The target was a PTS EIIA type-1 domain-containing protein from Paenibacillaceae.

Target sequence: MFQKRLSRMLGVSHSVAVAAPVSGRLIPLREVKDEVFSRGFMGEGVAIDPSDGYVVAPISGKVTHVIDTKHALVIEHSTGLQFLIHIGIDTVDLKGEGFLVLVKAGDTLLEGQVIMKFDLHNIRKAGYPAFVLITAIGERLIDYVECEYREVHMAEPDVFRIVLK

Starting minibinder sequence: MHVYTRDELLDKVEIGSLVTYINVKQAARERGESNEAKYERVFELLRERGEELLDRVMAGSGDRIALSPEEERGLAESTRRLNREVAAEVL

The two are predicted to dock like this:
């Protein structure tokens, strides 16, 4: 543990810096009122209470999955971590209405590239929580999540980190 | 208590299957394995078994079921346990 922290400080860090995929307020994943996400069953990460509906790639990588109802997708980072970006809670019920995904499985993305748009007003009007959930999947790779919870702007670099084992 | 639709719970189960598939595939790559057809078969099986578990949980409930936070957590834990067992059996 100490050696890994020292290595990170000296520029030999084993961590993945993650950009803000959407503008809003970072909140701890544990504070989301959904047991599956808050307890880490869908990976480790953070949530953002969004102020806008434009979504960018939080890391460079390859799109591996796009959920049929367009509320979520997965990007594989070069480390082998895969990042799930999930719009809202239980928003599968909207059946893709108000969601636009601008990328497809197999696409290579650059951090900051616009990848989705969603109708924030429509989600909230329908009664769903609109949190944007960003989780990393790779239980054998991930040590912990490092985050200062604050307001962020879309594409702002290094707003949280996945620290690797 | 929260009332869930089947589609809401199925989405959680299917994403959980995807999470397991991703972790299994990563572990296999660490061992030097690269049999993509095997991993896709594992993914298909995880989805099938997860849906079967959900159908058993929802037996007699129609398209909606009320779950407490503890019951929702229990379903997620049961799904994760099932997924790990299925993956170990196939691999």

All structures and binding effects described here were inferred by computation, not observed experimentally.

Step 1 changed binder Ile15 to Val and Tyr21 to Phe, and predicted binding was greatly reduced. Ile15 had rested against target Met42, while Tyr21 only grazed target His65. The variant could not be placed reliably on the target. Shortening Ile15 may have loosened a hydrophobic contact, but the two replacements could not be separated.

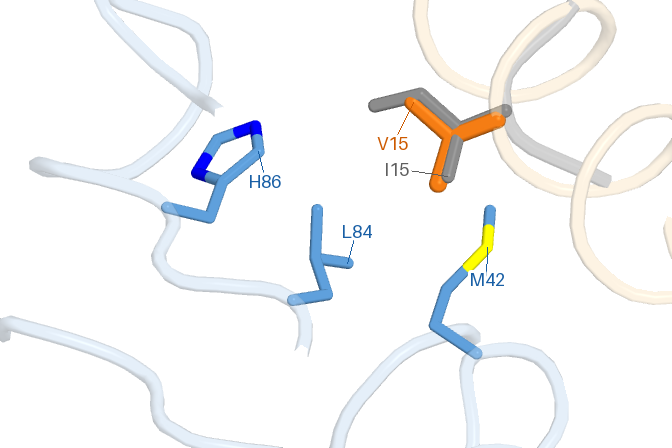
Ile15 to Val near target Met42, Leu84 and His86, with the old side chain gray, the new one orange and target residues blue. The close-ups each come from a single predicted structure, whose polar contacts are dashed; only those that persist from model to model count as bonds in the text.

Step 2, Ile22 to Val with Glu30 to Asp, was predicted to weaken binding sharply. Val22 still met target Gln82 and Ile137, but the shorter Asp30 lost the salt bridge to target Arg140. Keeping the charge was perhaps insufficient without the reach of glutamate.

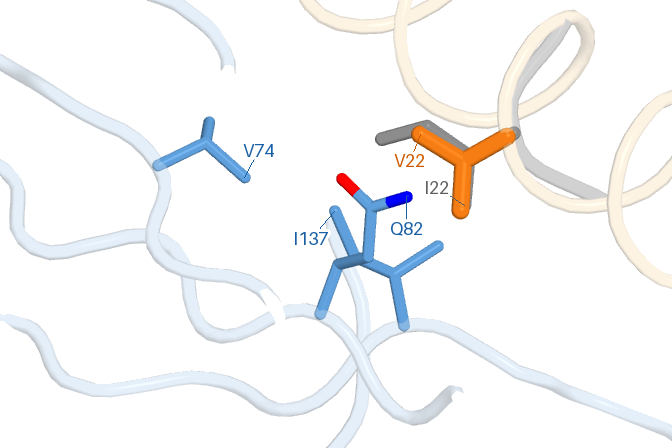
Ile22 to Val beside target Val74, Gln82 and Ile137.

In step 3, Gly60 to Ala left predicted binding essentially unchanged. Neither residue at this loop position made lasting contact with the target. Binder Lys12 lost its salt bridge to target Asp90, apparently at little cost. The starting design remained the incumbent, the best design so far.

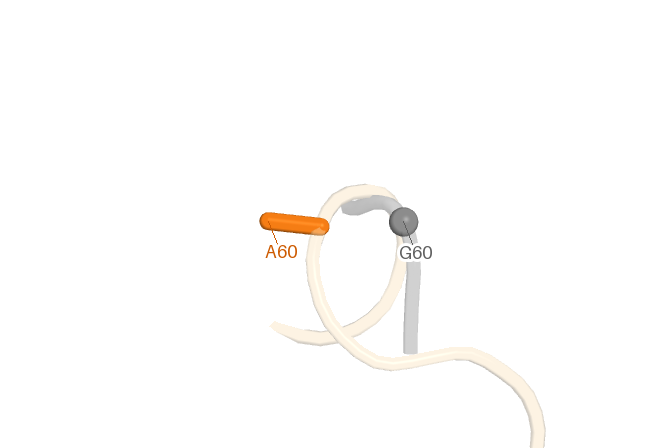
Gly60 to Ala, with no target residue close enough to draw.

Step 4 combined Asn35 to Ser, Asn83 to Ala and Arg84 to Glu, and was expected to give a much weaker binder. None of these loop and third-helix positions held a steady target contact before or after, so direct contacts did not explain the result. Repulsion between the new Glu84 and nearby target Glu139 was one possibility.

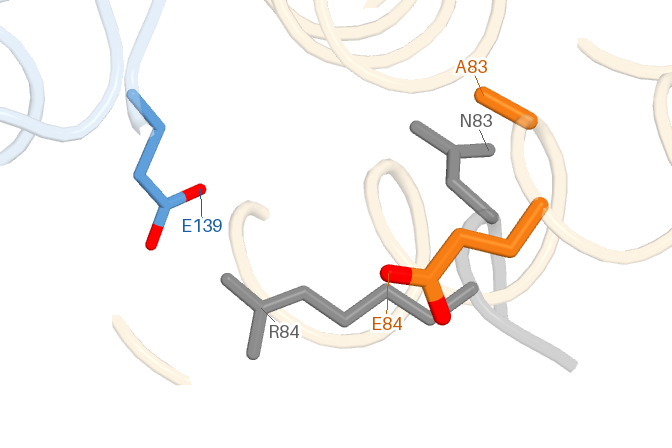
Arg84 to Glu and Asn83 to Ala, with target Glu139.

With Glu8 to Arg, Ile22 to Val and Asn23 to Lys in step 5, predicted binding fell steeply. In the incumbent's first helix, Glu8 lay against target Asp90 and Asp93, Ile22 against target Gln82 and Ile137, and Asn23 hydrogen-bonded to the backbone of target Gly138 and Glu139. No dependable binding mode emerged. Lysine may have been unable to reproduce the bonds of the compact asparagine amide.

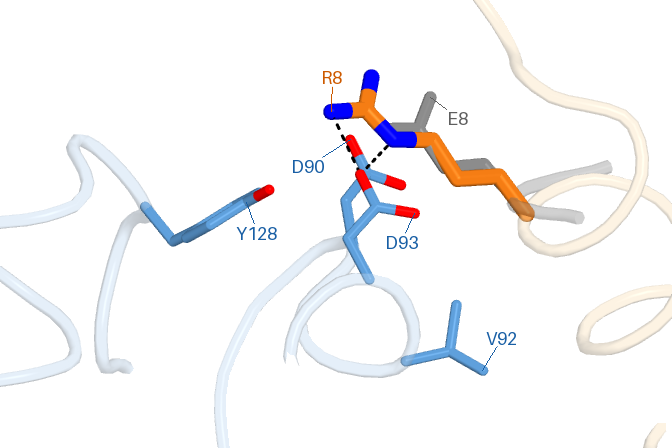
Glu8 to Arg near target Asp90, Val92, Asp93 and Tyr128.

Step 6 introduced Tyr21 to Asn, Ala27 to Pro and Glu72 to Asp, which were predicted to weaken binding severely. Tyr21 and Ala27 had only brushed the target, while Glu72 had lain against target Glu35 and Val36. The variant's placement was again uncertain. Proline lacks a backbone amide hydrogen and could have distorted the first helix, which carried most of the interface.

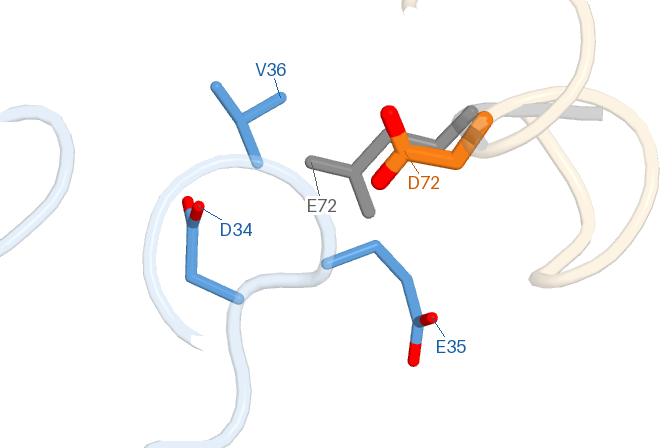
Glu72 to Asp, with the variant superimposed on the incumbent's pose, near target Asp34, Glu35 and Val36.

Predicted binding was reduced in step 7 by Asp7 to Leu, Glu30 to Asp and Ala76 to Ser. Leu7 exchanged a salt bridge with target Lys95 for packing against that residue and target Val92. Asp30 again fell short of target Arg140, and Ser76 lost alanine's contact with target Phe41. A polar hydroxyl was plausibly a poorer partner for that ring.

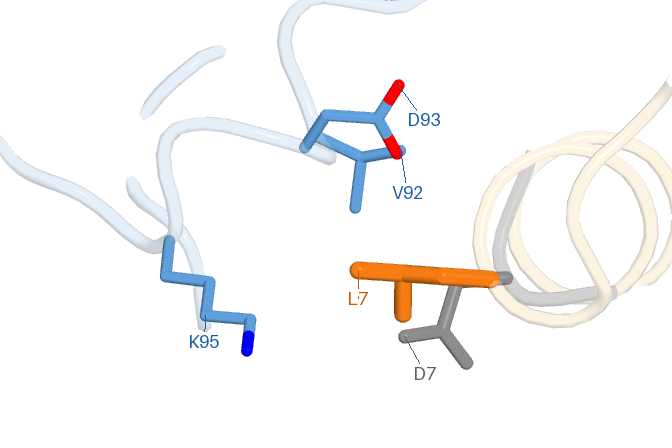
Asp7 to Leu beside target Val92, Asp93 and Lys95.

Step 8 made Glu8 to Arg, Glu30 to Asp and Arg73 to Met, and the product was expected to be a weaker binder. Arg8 turned like-charge contacts with target Asp90 and Asp93 into salt bridges, and this time Asp30 retained its bridge to target Arg140. Met73, in the third helix, packed against target Glu35, Arg39 and Phe41 but could not replace arginine's salt bridge to Glu35. That loss may have offset any benefit from Arg8.

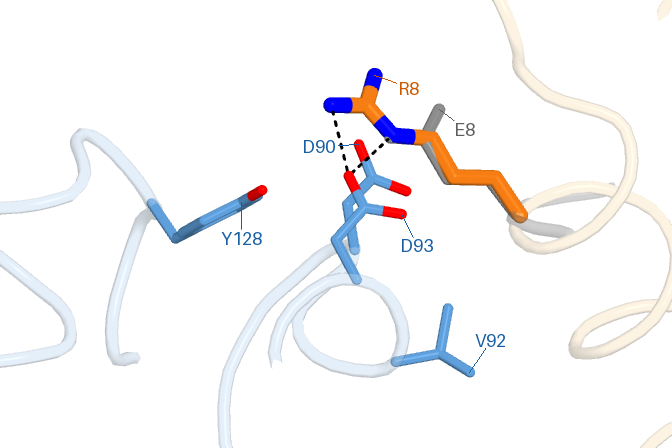
Glu8 to Arg with target Asp90, Val92, Asp93 and Tyr128.

Step 9 tested Asp7 to Ser alone, and predicted binding was about the same. Serine gave up the salt bridge to target Lys95 and only skimmed target Val92 and Asp93. Binder Gln26 also lost its hydrogen bond to the backbone of target Ile137 while gaining contact with target Leu141. Neither lost bond appeared essential, but the replacement was not kept.

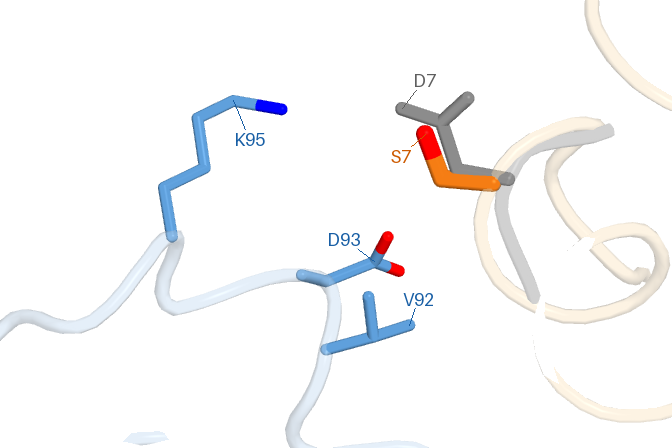
Asp7 to Ser near target Val92, Asp93 and Lys95.

Asp11 to Arg, Ile15 to Val and Leu18 to Ile, in step 10, greatly reduced predicted binding. Along one face of the first helix, Asp11 had hydrogen-bonded to target His71, Ile15 had met target Met42, and Leu18 had met target His65. No convincing complex was obtained. A long cation and two reshaped hydrophobic side chains probably fitted this surface poorly.

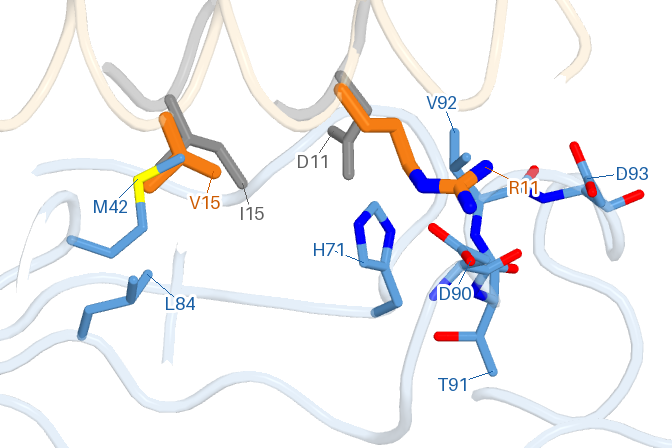
Asp11 to Arg and Ile15 to Val, overlaid on the incumbent's pose, with target Met42, His71, Leu84, Asp90, Thr91, Val92 and Asp93.

In step 11, Asn35 to Asp improved predicted binding. This binder loop position had no steady target contact in either form, and the only gain was packing between binder Lys12 and target Met42. The contacts offered little explanation, although an indirect effect on the fold was conceivable. The variant became the incumbent.

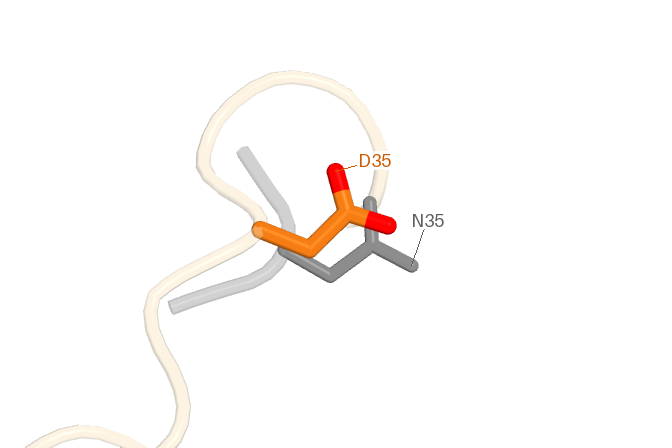
Asn35 to Asp, with no target residue near enough to show.

Step 12 paired Glu8 to Ile with Asn83 to Gln and was predicted to strengthen binding. Ile8 preserved the packing against target Asp90 and Asp93 without placing a negative charge beside them. Nearby, binder Thr5 gained packing against target Asp93, and binder Lys12 shifted from target Met42 to Val36. Position 83 stayed clear of the target, making relief of repulsion the likelier, though unproven, cause. Both replacements were carried forward.

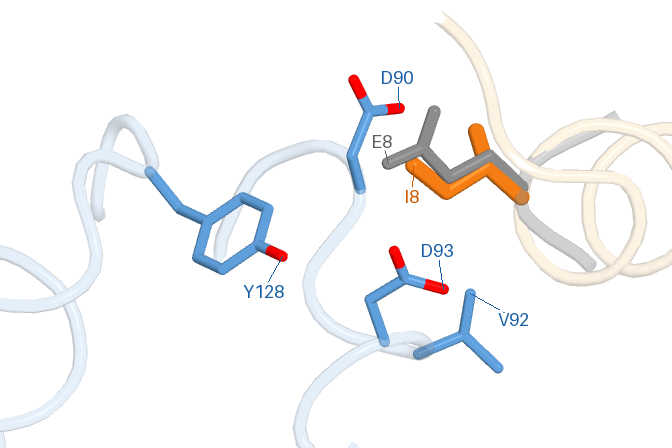
Glu8 to Ile beside target Asp90, Val92, Asp93 and Tyr128.

Glu30 to Val and Arg73 to Tyr made the step 13 variant a much weaker binder in prediction. The salt bridges to target Arg140 and Glu35 both vanished, as did one between binder Glu77 and target Arg39. Tyr73 lay against target Arg39 and Phe41, but this apparently could not compensate.

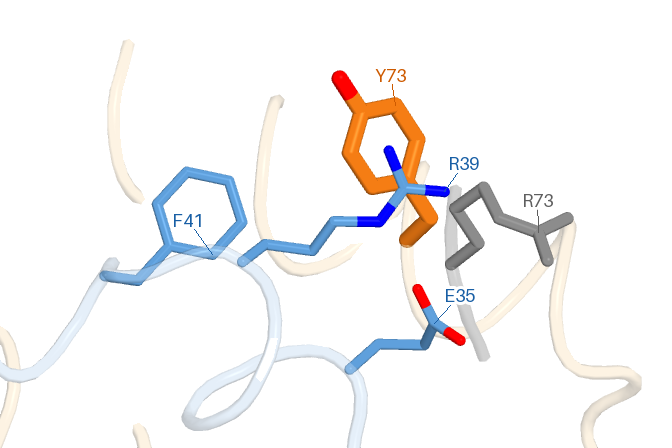
Arg73 to Tyr near target Glu35, Arg39 and Phe41.

Step 14 returned Ile8 to Glu and changed Arg80 to Glu, and predicted binding dropped markedly. Glu8 again crowded the negative charges of target Asp90 and Asp93. Glu80 formed a salt bridge with target Arg39 but gave up arginine's packing against target Phe41. Either the restored repulsion or the lost packing could have contributed.

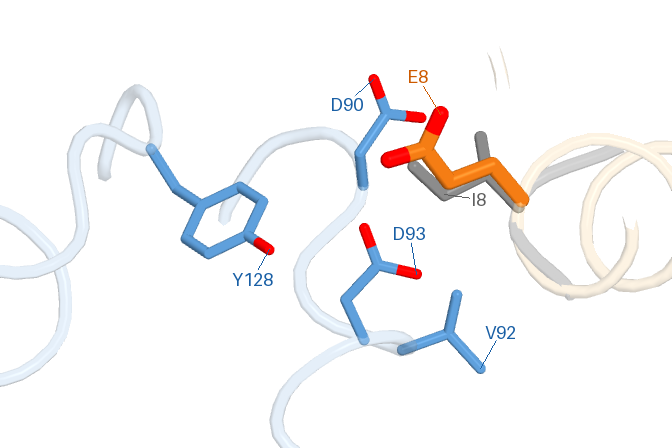
Ile8 to Glu with target Asp90, Val92, Asp93 and Tyr128.

In step 15, Ile8 to Tyr and Glu72 to Tyr were predicted to weaken binding greatly. Both tyrosines hydrogen-bonded to target Asp34, but position 8 lost contact with target Asp93 and position 72 with target Glu35. Two acidic-site contacts were thus traded away, and the bulky rings may have fitted poorly despite their new bonds.

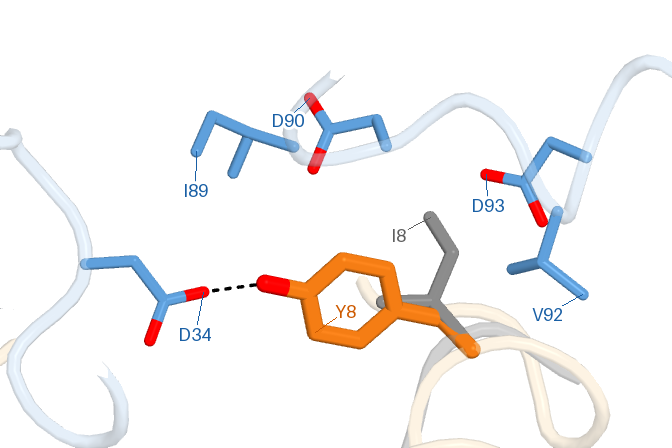
Ile8 to Tyr among target Asp34, Ile89, Asp90, Val92 and Asp93.

Step 16, Asn23 to Gln with Arg73 to Lys, was expected to yield a weaker binder. The longer Gln23 lost the hydrogen bonds to the backbone of target Gly138 and Glu139, and Lys73 lost the salt bridge to target Glu35. Both replacements were conservative, suggesting that side-chain length and geometry mattered as well as chemical class.

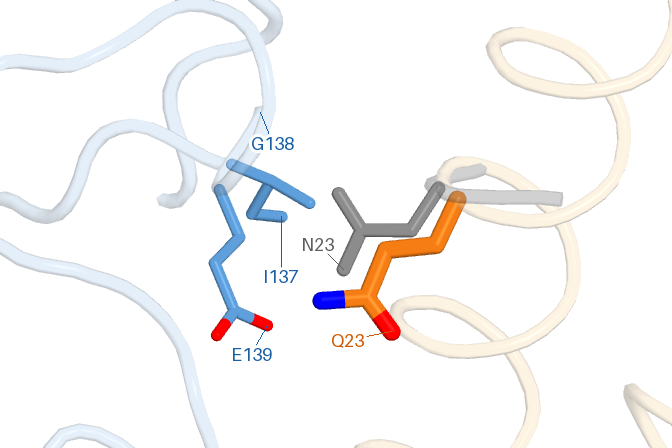
Asn23 to Gln beside target Ile137, Gly138 and Glu139.

Predicted binding was improved in step 17 by Asp7 to Ser, Leu46 to Ala and Glu51 to Arg. Ser7 shed both the salt bridge to target Lys95 and a like-charge contact with target Asp93. Positions 46 and 51, in the second helix, stayed off the interface. Binder His2 gained a hydrogen bond to target Asp90, and binder Glu72 gained one to the backbone of target Glu35. Because Ser7 alone had been neutral in an earlier background, no single replacement could be credited. All three entered the incumbent.

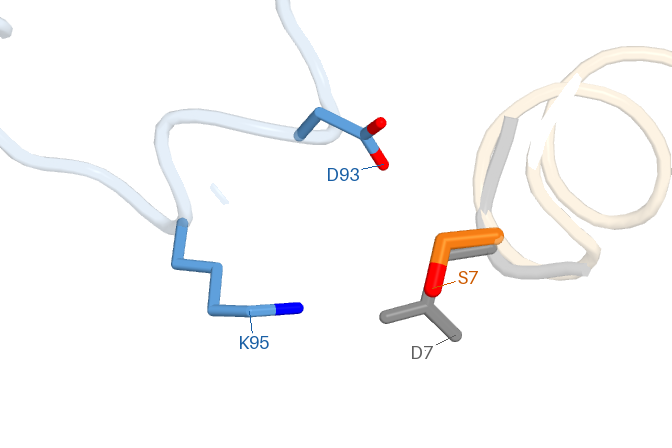
Asp7 to Ser near target Asp93 and Lys95.

Step 18 combined Asp11 to Ala, Glu30 to Val and Arg73 to Trp, with a large reduction in predicted binding. Ala11 still touched target Val92 but lost the hydrogen bond to target His71, and Val30 no longer reached target Arg140. Trp73 covered target Glu35, Arg39 and Phe41 without forming a salt bridge. Nonpolar packing again seemed a poor substitute for paired polar groups.

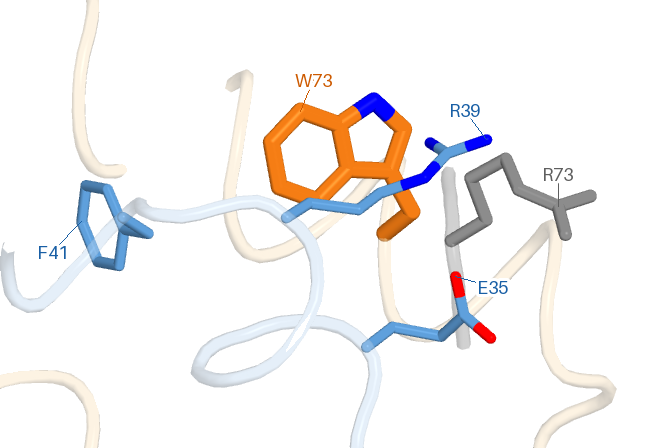
Arg73 to Trp with target Glu35, Arg39 and Phe41.

The best design was that of step 17, carrying Asp7 to Ser, Glu8 to Ile, Asn35 to Asp, Leu46 to Ala, Glu51 to Arg and Asn83 to Gln. It was expected to be a much stronger binder than the starting design, and its interface was modelled with confidence.

Final sequence: MHVYTRSILLDKVEIGSLVTYINVKQAARERGESDEAKYERVFELARERGRELLDRVMAGSGDRIALSPEEERGLAESTRRLQREVAAEVL

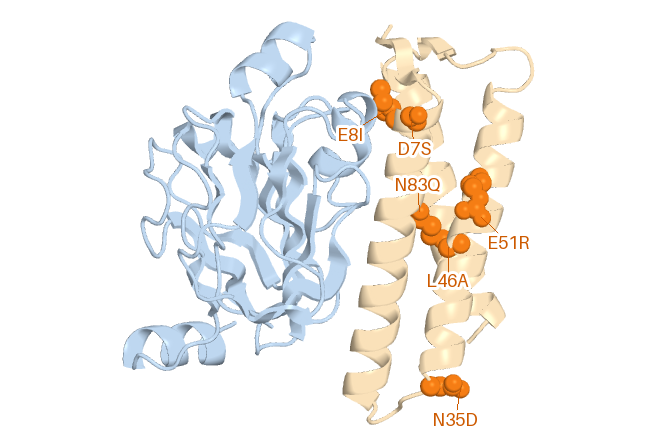
The final complex, with the target pale blue, the binder pale orange and side chains that differ from the start as orange spheres.

Overall, the predictions favored a first helix with hydrophobic Ile15, Leu18, Val19 and Ile22 against target Met42, His65, Gln82 and Ile137. Around these, they favored polar groups of the proper reach: Asp11 for target His71, Asn23 and Gln26 for the target backbone, and Glu30 for target Arg140. Beside target Asp90 and Asp93, they preferred an uncharged aliphatic residue at binder position 8, while position 7 needed no charge. In the third helix, they favored Arg73 for target Glu35, and Ala76 and Arg80 against target Phe41, with Arg80 and Arg84 also pairing with target Glu139 in the final model.

Designs fared worse in prediction when they shortened the hydrophobic side chains, placed proline in the first helix, reversed the charge of Arg80 or Arg84, or replaced Glu30 or Arg73. These replacements were all made in combination, so the cautions applied more firmly to the pattern than to any one residue.